The surface this nanobody covers is a largely hydrophobic patch of helices and adjoining loops on a helix-turn-helix domain-containing protein from Bacteroidota. Every structure and change in binding described here comes from computation, not experiment.

Target: MNVELITRDDLEKFKKELFEEIRKHHPHPRRQEHEPRAWLKSFEVRKLLGISAGTLQNLRVNGTLPFKKIGGLMYYKYEDIQKLMEGGDDGE

Starting nanobody: EVQLVESGGGLVQAGGSLRLSCAASGFALSKGYTTWYRQAPGKEREWVAAIISRNITLYADSVKGRFTISRDNSKNTVYLQMNSLKPEDTAVYYCNVLRLYPGGTYDQYWGQGTQVTVSS

Folding the sequences together gives this model.
């Protein structure tokens, strides 16, 4: 049974592997609860805009606010809401 | 620094009209979401009307057909025209502006409010 020498390359590889294991087992350092997700559920849009469920339904039905229906739930892109505000009537 | 100043409140008889103003400084209202809320004594604050753009206006069912929200971009001011006023419209009316940023963060701003009193 031979004893292996540890080279500089072995230490660097071990260091990289250790950092990867630490990163996998630690919480993501930039988890921020106050950042809106890229996709919002209906209740999140209602809370953001202060509107009723009926009002949000009207925005969907008349095509004002784009949405995706997934598994019976409605999802809305944050960017689409932002574009409504920024691009509305600035050219008038 | 963003500031909102409401004006135009007062005492009016039922069936009368008032026009509220929300004048902004430090931010162009054309790039935000402006909302009128109201709060009567002892009640929760109630969403009343909002303007996203000149062509996209939203109203609570209780004020539809009586209230009209509009915006004058040259004066950086949002208006609430209130017609056919009822005693139940009595409240302090607040202007709120929501400003969305790229990347998913946002700010909100409130004015101090203006009193509307509708007598029977």
């Amino acid at each position: 049974m031979n004893v292996e020498l540890i080279t500089r390359d072995d230490l660097e590889k071990f260091k990289k592997e250790l950092f990867e294991e630490i990163r996998k087992h630690h919480p993501h350092p930039r988890r921020q609860e106050h950042e809106p997700r890229a996709w919002l559920k209906s209740f999140e849009v209602r809370k953001l805009l202060g509107i009723s469920a009926g009002t949000l339904q009207n925005l969907r039905v008349n095509g004002t606010l784009p949405f995706k229906k997934i598994g019976g739930l409605m999802y809305y892109k944050y960017e689409d809401i932002q574009k409504l505000m920024e691009g509305g009537d600035d050219g008038e | 620094e963003v500031q909102l100043v409401e004006s135009g409140g007062g005492l009016v008889q039922a069936g009368g009209s008032l026009r509220l103003s929300c004048a902004a400084s430090g931010f162009a209202l054309s790039k935000g979401y402006t909302t009128w809320y109201r709060q009567a004594p002892g009640k929760e604050r109630e969403w009343v009307a909002a303007i996203i753009s000149r062509n996209i206006t939203l109203y609570a069912d209780s004020v539809k057909g009586r209230f009209t929200i509009s915006r004058d971009n040259s004066k950086n001011t949002v208006y609430l025209q209130m017609n056919s006023l009822k005693p139940e419209d009595t409240a302090v009316y607040y202007c709120n502006v929501l400003r969305l940023y790229p990347g998913g963060t946002y700010d909100q701003y409130w004015g101090q409010g203006t009193q509307v009193t509708v007598s029977s």

Numbering is sequential along each chain, rather than by an antibody scheme. All changes are in the binder, each made to the parent, the best design at that point.

## Variant 1: CDR2 and CDR3

Once S53G+Q108E is introduced, the predicted interaction stays about the same. In CDR2, S53 rests against target G88, whereas glycine only grazes target L84, M85 and G87. In CDR3, Q108's faint contact with target L48 disappears. The binder shifts and its framework W47 loses a hydrogen bond to the target G50 backbone, apparently at little net cost. The starting design remains the parent.

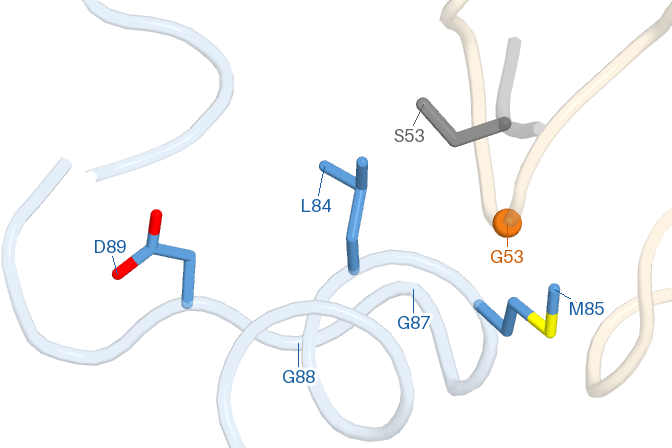
S53G near target L84, M85 and G87 to D89, with the old side chain gray, the new orange and the target blue. The close-ups each come from a single predicted structure, whose polar contacts are dashed; the description keeps to bonds found in a majority of the models.

## Variant 2: CDR3

For the L100Y+Y106K variant, the modelled interface binds far worse, and the binder cannot be placed reliably. L100 ordinarily nestles among target Y78, I81, Q82 and M85, while Y106 lies against target P36 and L48. Tyrosine may crowd the first site, or lysine's charge may suit the second poorly. Neither change is kept.

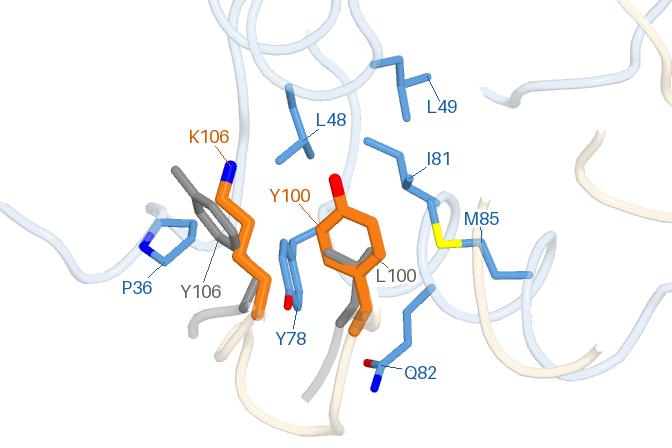
L100Y+Y106K laid onto the parent's pose, near target P36, L48, Y78 and M85.

## Variant 3: CDR2

I52K is expected to weaken binding greatly, leaving no dependable pose. I52 sits against target L84 and M85, so lysine probably brings a charge into a greasy spot with nothing to compensate it. The parent stands.

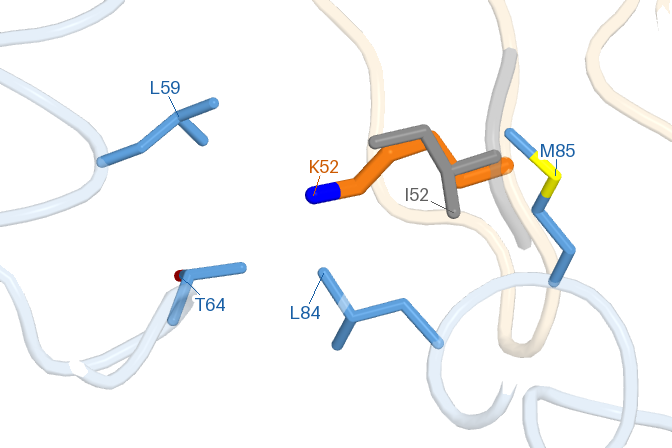
I52K laid onto the parent's pose, near target L59, T64, L84 and M85.

## Variant 4: CDR2 and CDR3

Once Y59K+L98G is introduced, the predicted interaction weakens sharply and the pose becomes uncertain. Y59 makes no lasting target contact, but L98 leans on target L48. Glycine removes that side chain and may loosen CDR3, making it the likelier culprit, though the pairing cannot establish this. Both are discarded.

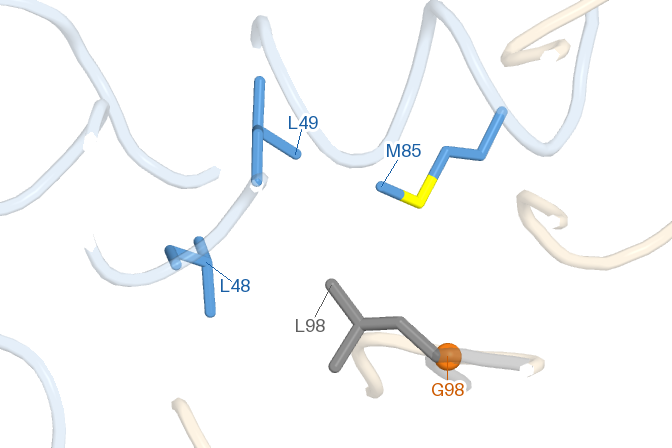
L98G laid onto the parent's pose, near target L48, L49 and M85.

## Variant 5: CDR2 and CDR3

For the Y59S+G104I variant, the modelled interface binds about as well as before. Position 59 stays clear of the target. G104 only skims target E35, P36 and Y78, whereas isoleucine settles against target A38 and Y78. The binder shifts and W47 again loses its bond to target G50, perhaps offsetting the new packing. The parent is retained.

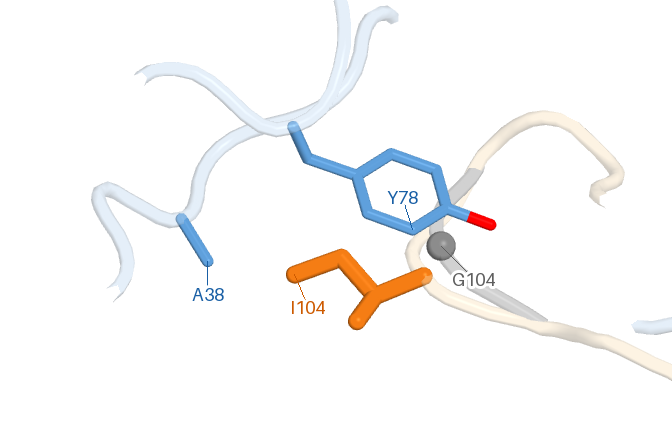
G104I beside target A38 and Y78, with the old binder laid onto the new pose.

## Variant 6: CDR2

I52V+L58R is expected to weaken binding severely, with no trustworthy placement. Valine offers less surface to target L84 and M85, while arginine puts a long, charged side chain where L58 meets target T55. Either could be responsible, and neither is kept.

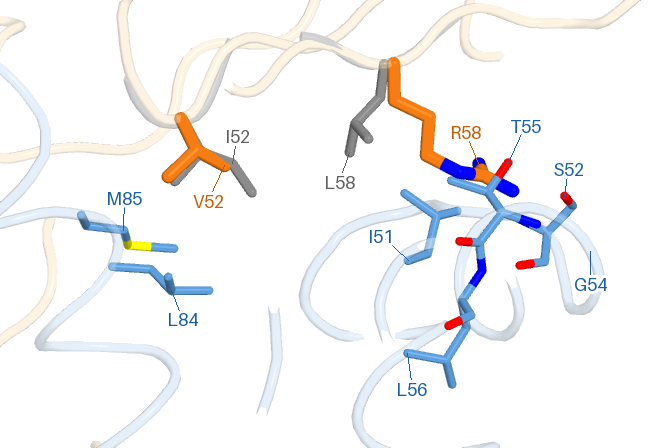
I52V+L58R laid onto the parent's pose, near target T55, L84 and M85.

## Variant 7: CDR1 and CDR2

Once Y33F+Y59F is introduced, the predicted interaction becomes far weaker and no pose is convincing. In CDR1, Y33 lies against target L49 and M85 and hydrogen bonds to the L49 backbone. Phenylalanine keeps the ring but cannot make that bond. Since Y59 has no stable target contact, I suspect position 33, although it is not isolated here. The parent stays.

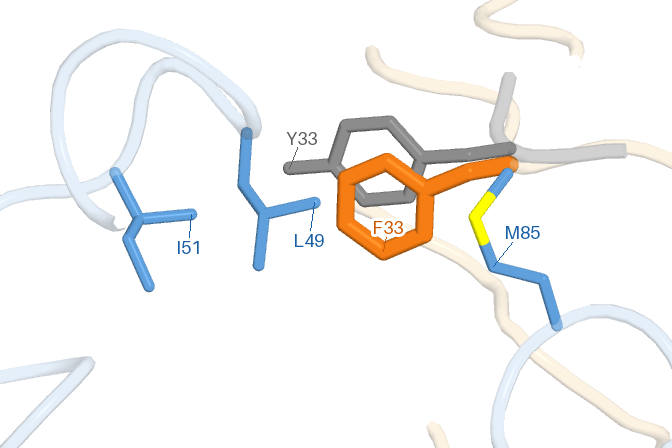
Y33F beside target L49, I51 and M85.

## Variant 8: CDR2 and CDR3

For the I56S+G104N variant, the modelled interface binds worse. I56 rests on target T64, but the smaller serine only brushes target L59 and T64. N104 meets target Y78 more fully than glycine does, so the lost hydrophobic bulk at 56 is the more plausible cause. The pair is dropped.

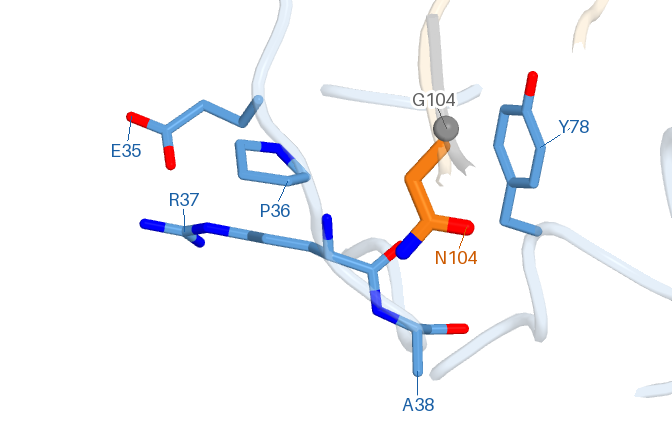
G104N near target E35 to A38 and Y78.

## Variant 9: CDR3

G104P+Y106W is expected to improve binding. Tryptophan keeps the contact with target L48 and trades target P36 for Y78, which proline only grazes. Binder L100 also reaches target L48, and binder G103 gains a backbone hydrogen bond to target Y78. Proline may stiffen the loop while the larger ring covers more hydrophobic surface, but their contributions cannot be separated. This becomes the parent.

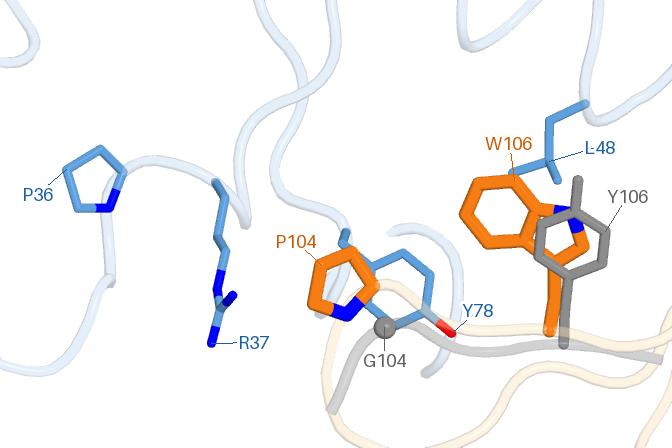
G104P+Y106W beside target P36, R37, L48 and Y78.

## Variant 10: CDR3

Once L100M is introduced, the predicted interaction persists essentially unaltered. Methionine keeps leucine's contacts with target Y78, I81, Q82 and M85, loses target L48, and adds a backbone hydrogen bond to target Q82. It looks like an even trade between similarly sized hydrophobic residues, and the parent keeps leucine.

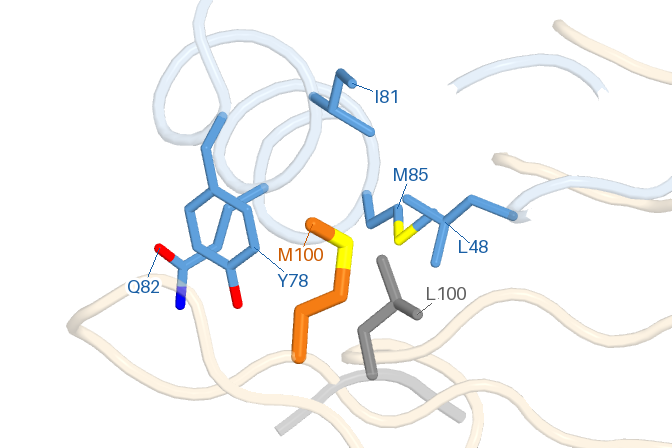
L100M among target L48, Y78, I81, Q82 and M85.

## Variant 11: CDR1 and CDR3

For the Y33L+L100Y variant, the modelled interface binds far worse, with no reliable pose. Leucine cannot supply Y33's hydrogen bond to target L49, and tyrosine may be too bulky for L100's site around target I81 and M85. Both variants carrying L100Y fare badly, but each includes another suspect change. The parent is unchanged.

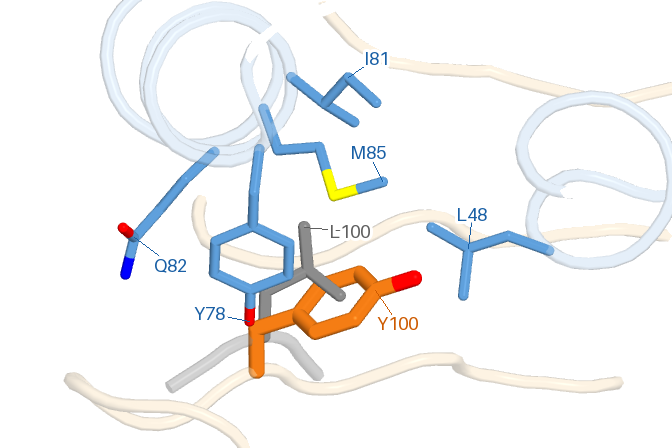
L100Y laid onto the parent's pose, among target L48, Y78, I81, Q82 and M85.

## Variant 12: CDR2

I52F is expected to improve binding. Phenylalanine preserves isoleucine's contacts with target L84 and M85 and extends to target L49. The ring seems to fill hydrophobic space that isoleucine leaves open. This variant takes over as the parent.

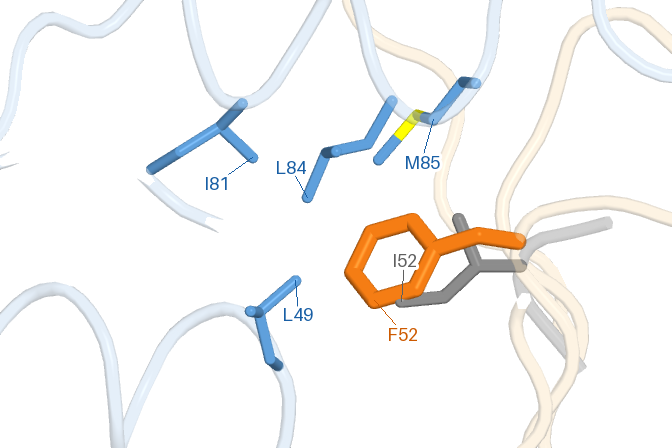
I52F among target L49, I81, L84 and M85.

## Variant 13: CDR1

Once Y33Q is introduced, the predicted interaction weakens greatly. Glutamine still touches target L49 and M85 and bonds to the L49 backbone, and in the shifted pose W47 gains a bond to the target G50 backbone. These contacts do not explain the loss. With the earlier changes at 33, it suggests that the site needs tyrosine's ring and hydroxyl together. Y33 stays.

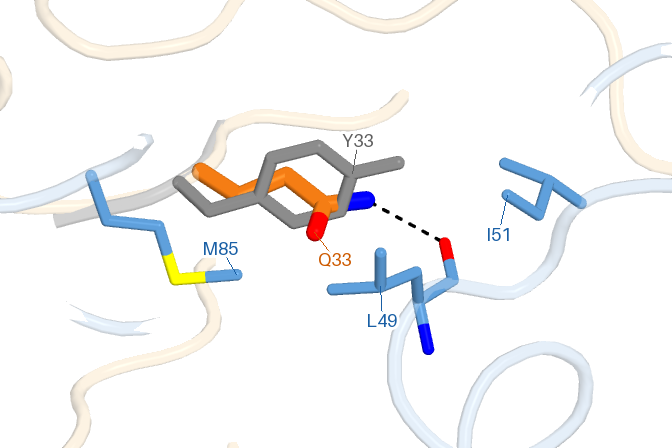
Y33Q beside target L49, I51 and M85.

## Variant 14: CDR3

For the Y101V+P102L variant, the modelled interface binds far worse. Y101's backbone hydrogen bond to target Y78 and P102's light touch on target Q82 both vanish. As the binder shifts, its L100 loses target I81 and M85, and its T105 loses a backbone bond to target Y78. Binder S53 gains contacts with target M85, E86 and G87, apparently too little to compensate. The original pair may hold CDR3 in shape, and it is retained.

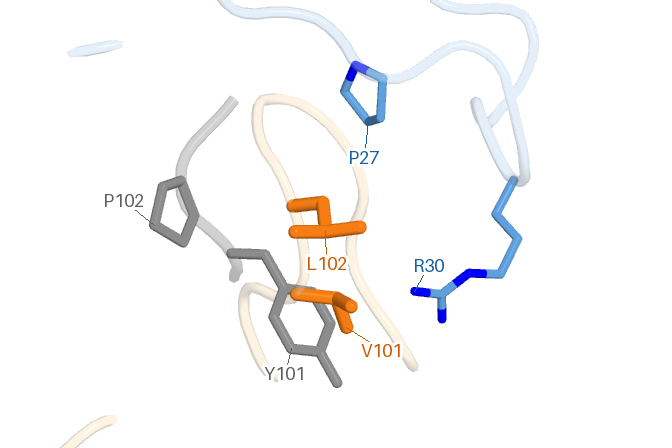
Y101V+P102L with target P27 and R30, the old binder laid onto the new pose.

## Variant 15: CDR2 and CDR3

I56L+L100M is expected to improve binding. Leucine at 56 keeps target T64 and also reaches target L84. M100 holds leucine's contacts, adds target L48 and makes a backbone hydrogen bond to target Q82, while binder Q108 gains a bond to the target L48 backbone. L100M alone was neutral in an earlier parent, which hints at I56L or the combination, but the background has since changed. Both enter the new parent.

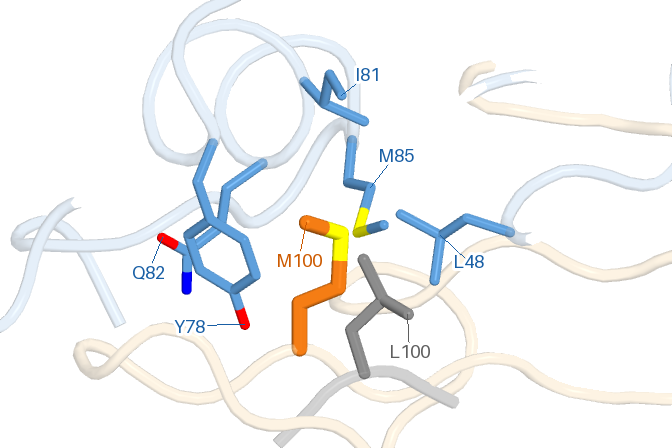
L100M surrounded by target L48, Y78, I81, Q82 and M85.

## Variant 16: CDR2

Once F52I is introduced, the predicted interaction weakens sharply. Isoleucine keeps target L84 and M85 but no longer reaches target L49. Binder L56 also loses target L84, and binder Q108 its bond to target L48, suggesting that the ring helps seat the wider interface. F52 stays.

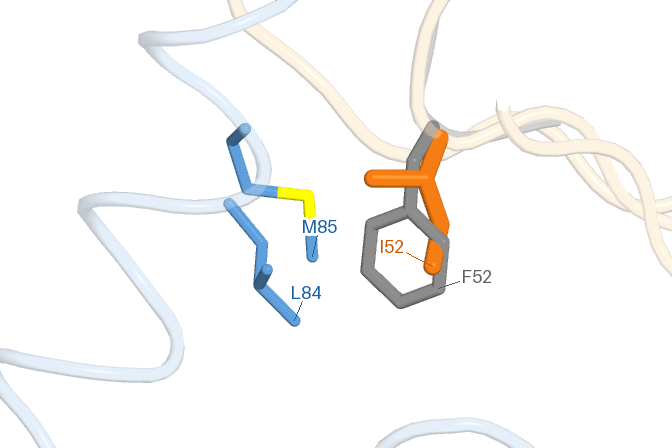
F52I beside target L84 and M85, with the old binder laid onto the new pose.

## What the target wants

The best design carries I52F+I56L+L100M+G104P+Y106W. It has a confidently modelled interface and is predicted to bind far better than the start.

Final nanobody: EVQLVESGGGLVQAGGSLRLSCAASGFALSKGYTTWYRQAPGKEREWVAAIFSRNLTLYADSVKGRFTISRDNSKNTVYLQMNSLKPEDTAVYYCNVLRMYPGPTWDQYWGQGTQVTVSS

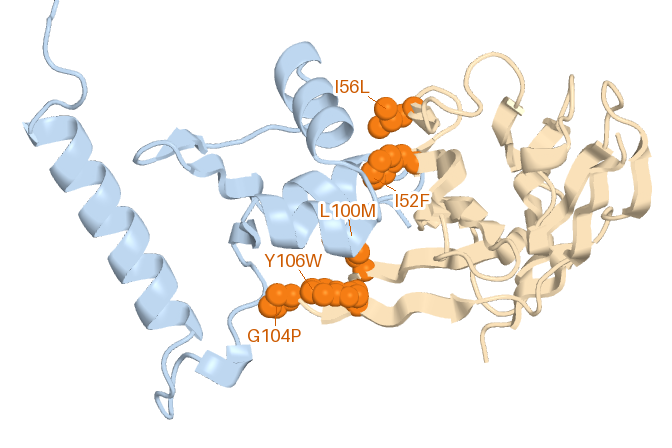
The final complex, with the target pale blue, the binder pale orange and side chains differing from the start as orange spheres.

The predictions favor close hydrophobic coverage of target L48, L49, Y78, I81, L84 and M85, supported by hydrogen bonds involving backbone atoms. On the binder, that means tyrosine at 33, bonded to target L49, and phenylalanine at 52, spanning target L49, L84 and M85. Position 100 suits methionine or leucine. Paired changes also support leucine at 56 and proline at 104 with tryptophan at 106. W47, L58 and L98 supply further packing, while the backbones of Y101, G103 and T105 bond to target Y78.

The predictions argue against replacing Y33, putting a charged or smaller residue at 52, or changing Y101 and P102 together. With less certainty, since these changes came in pairs, they also disfavor tyrosine at 100, positive charge at 58 or 106, serine at 56 and glycine at 98.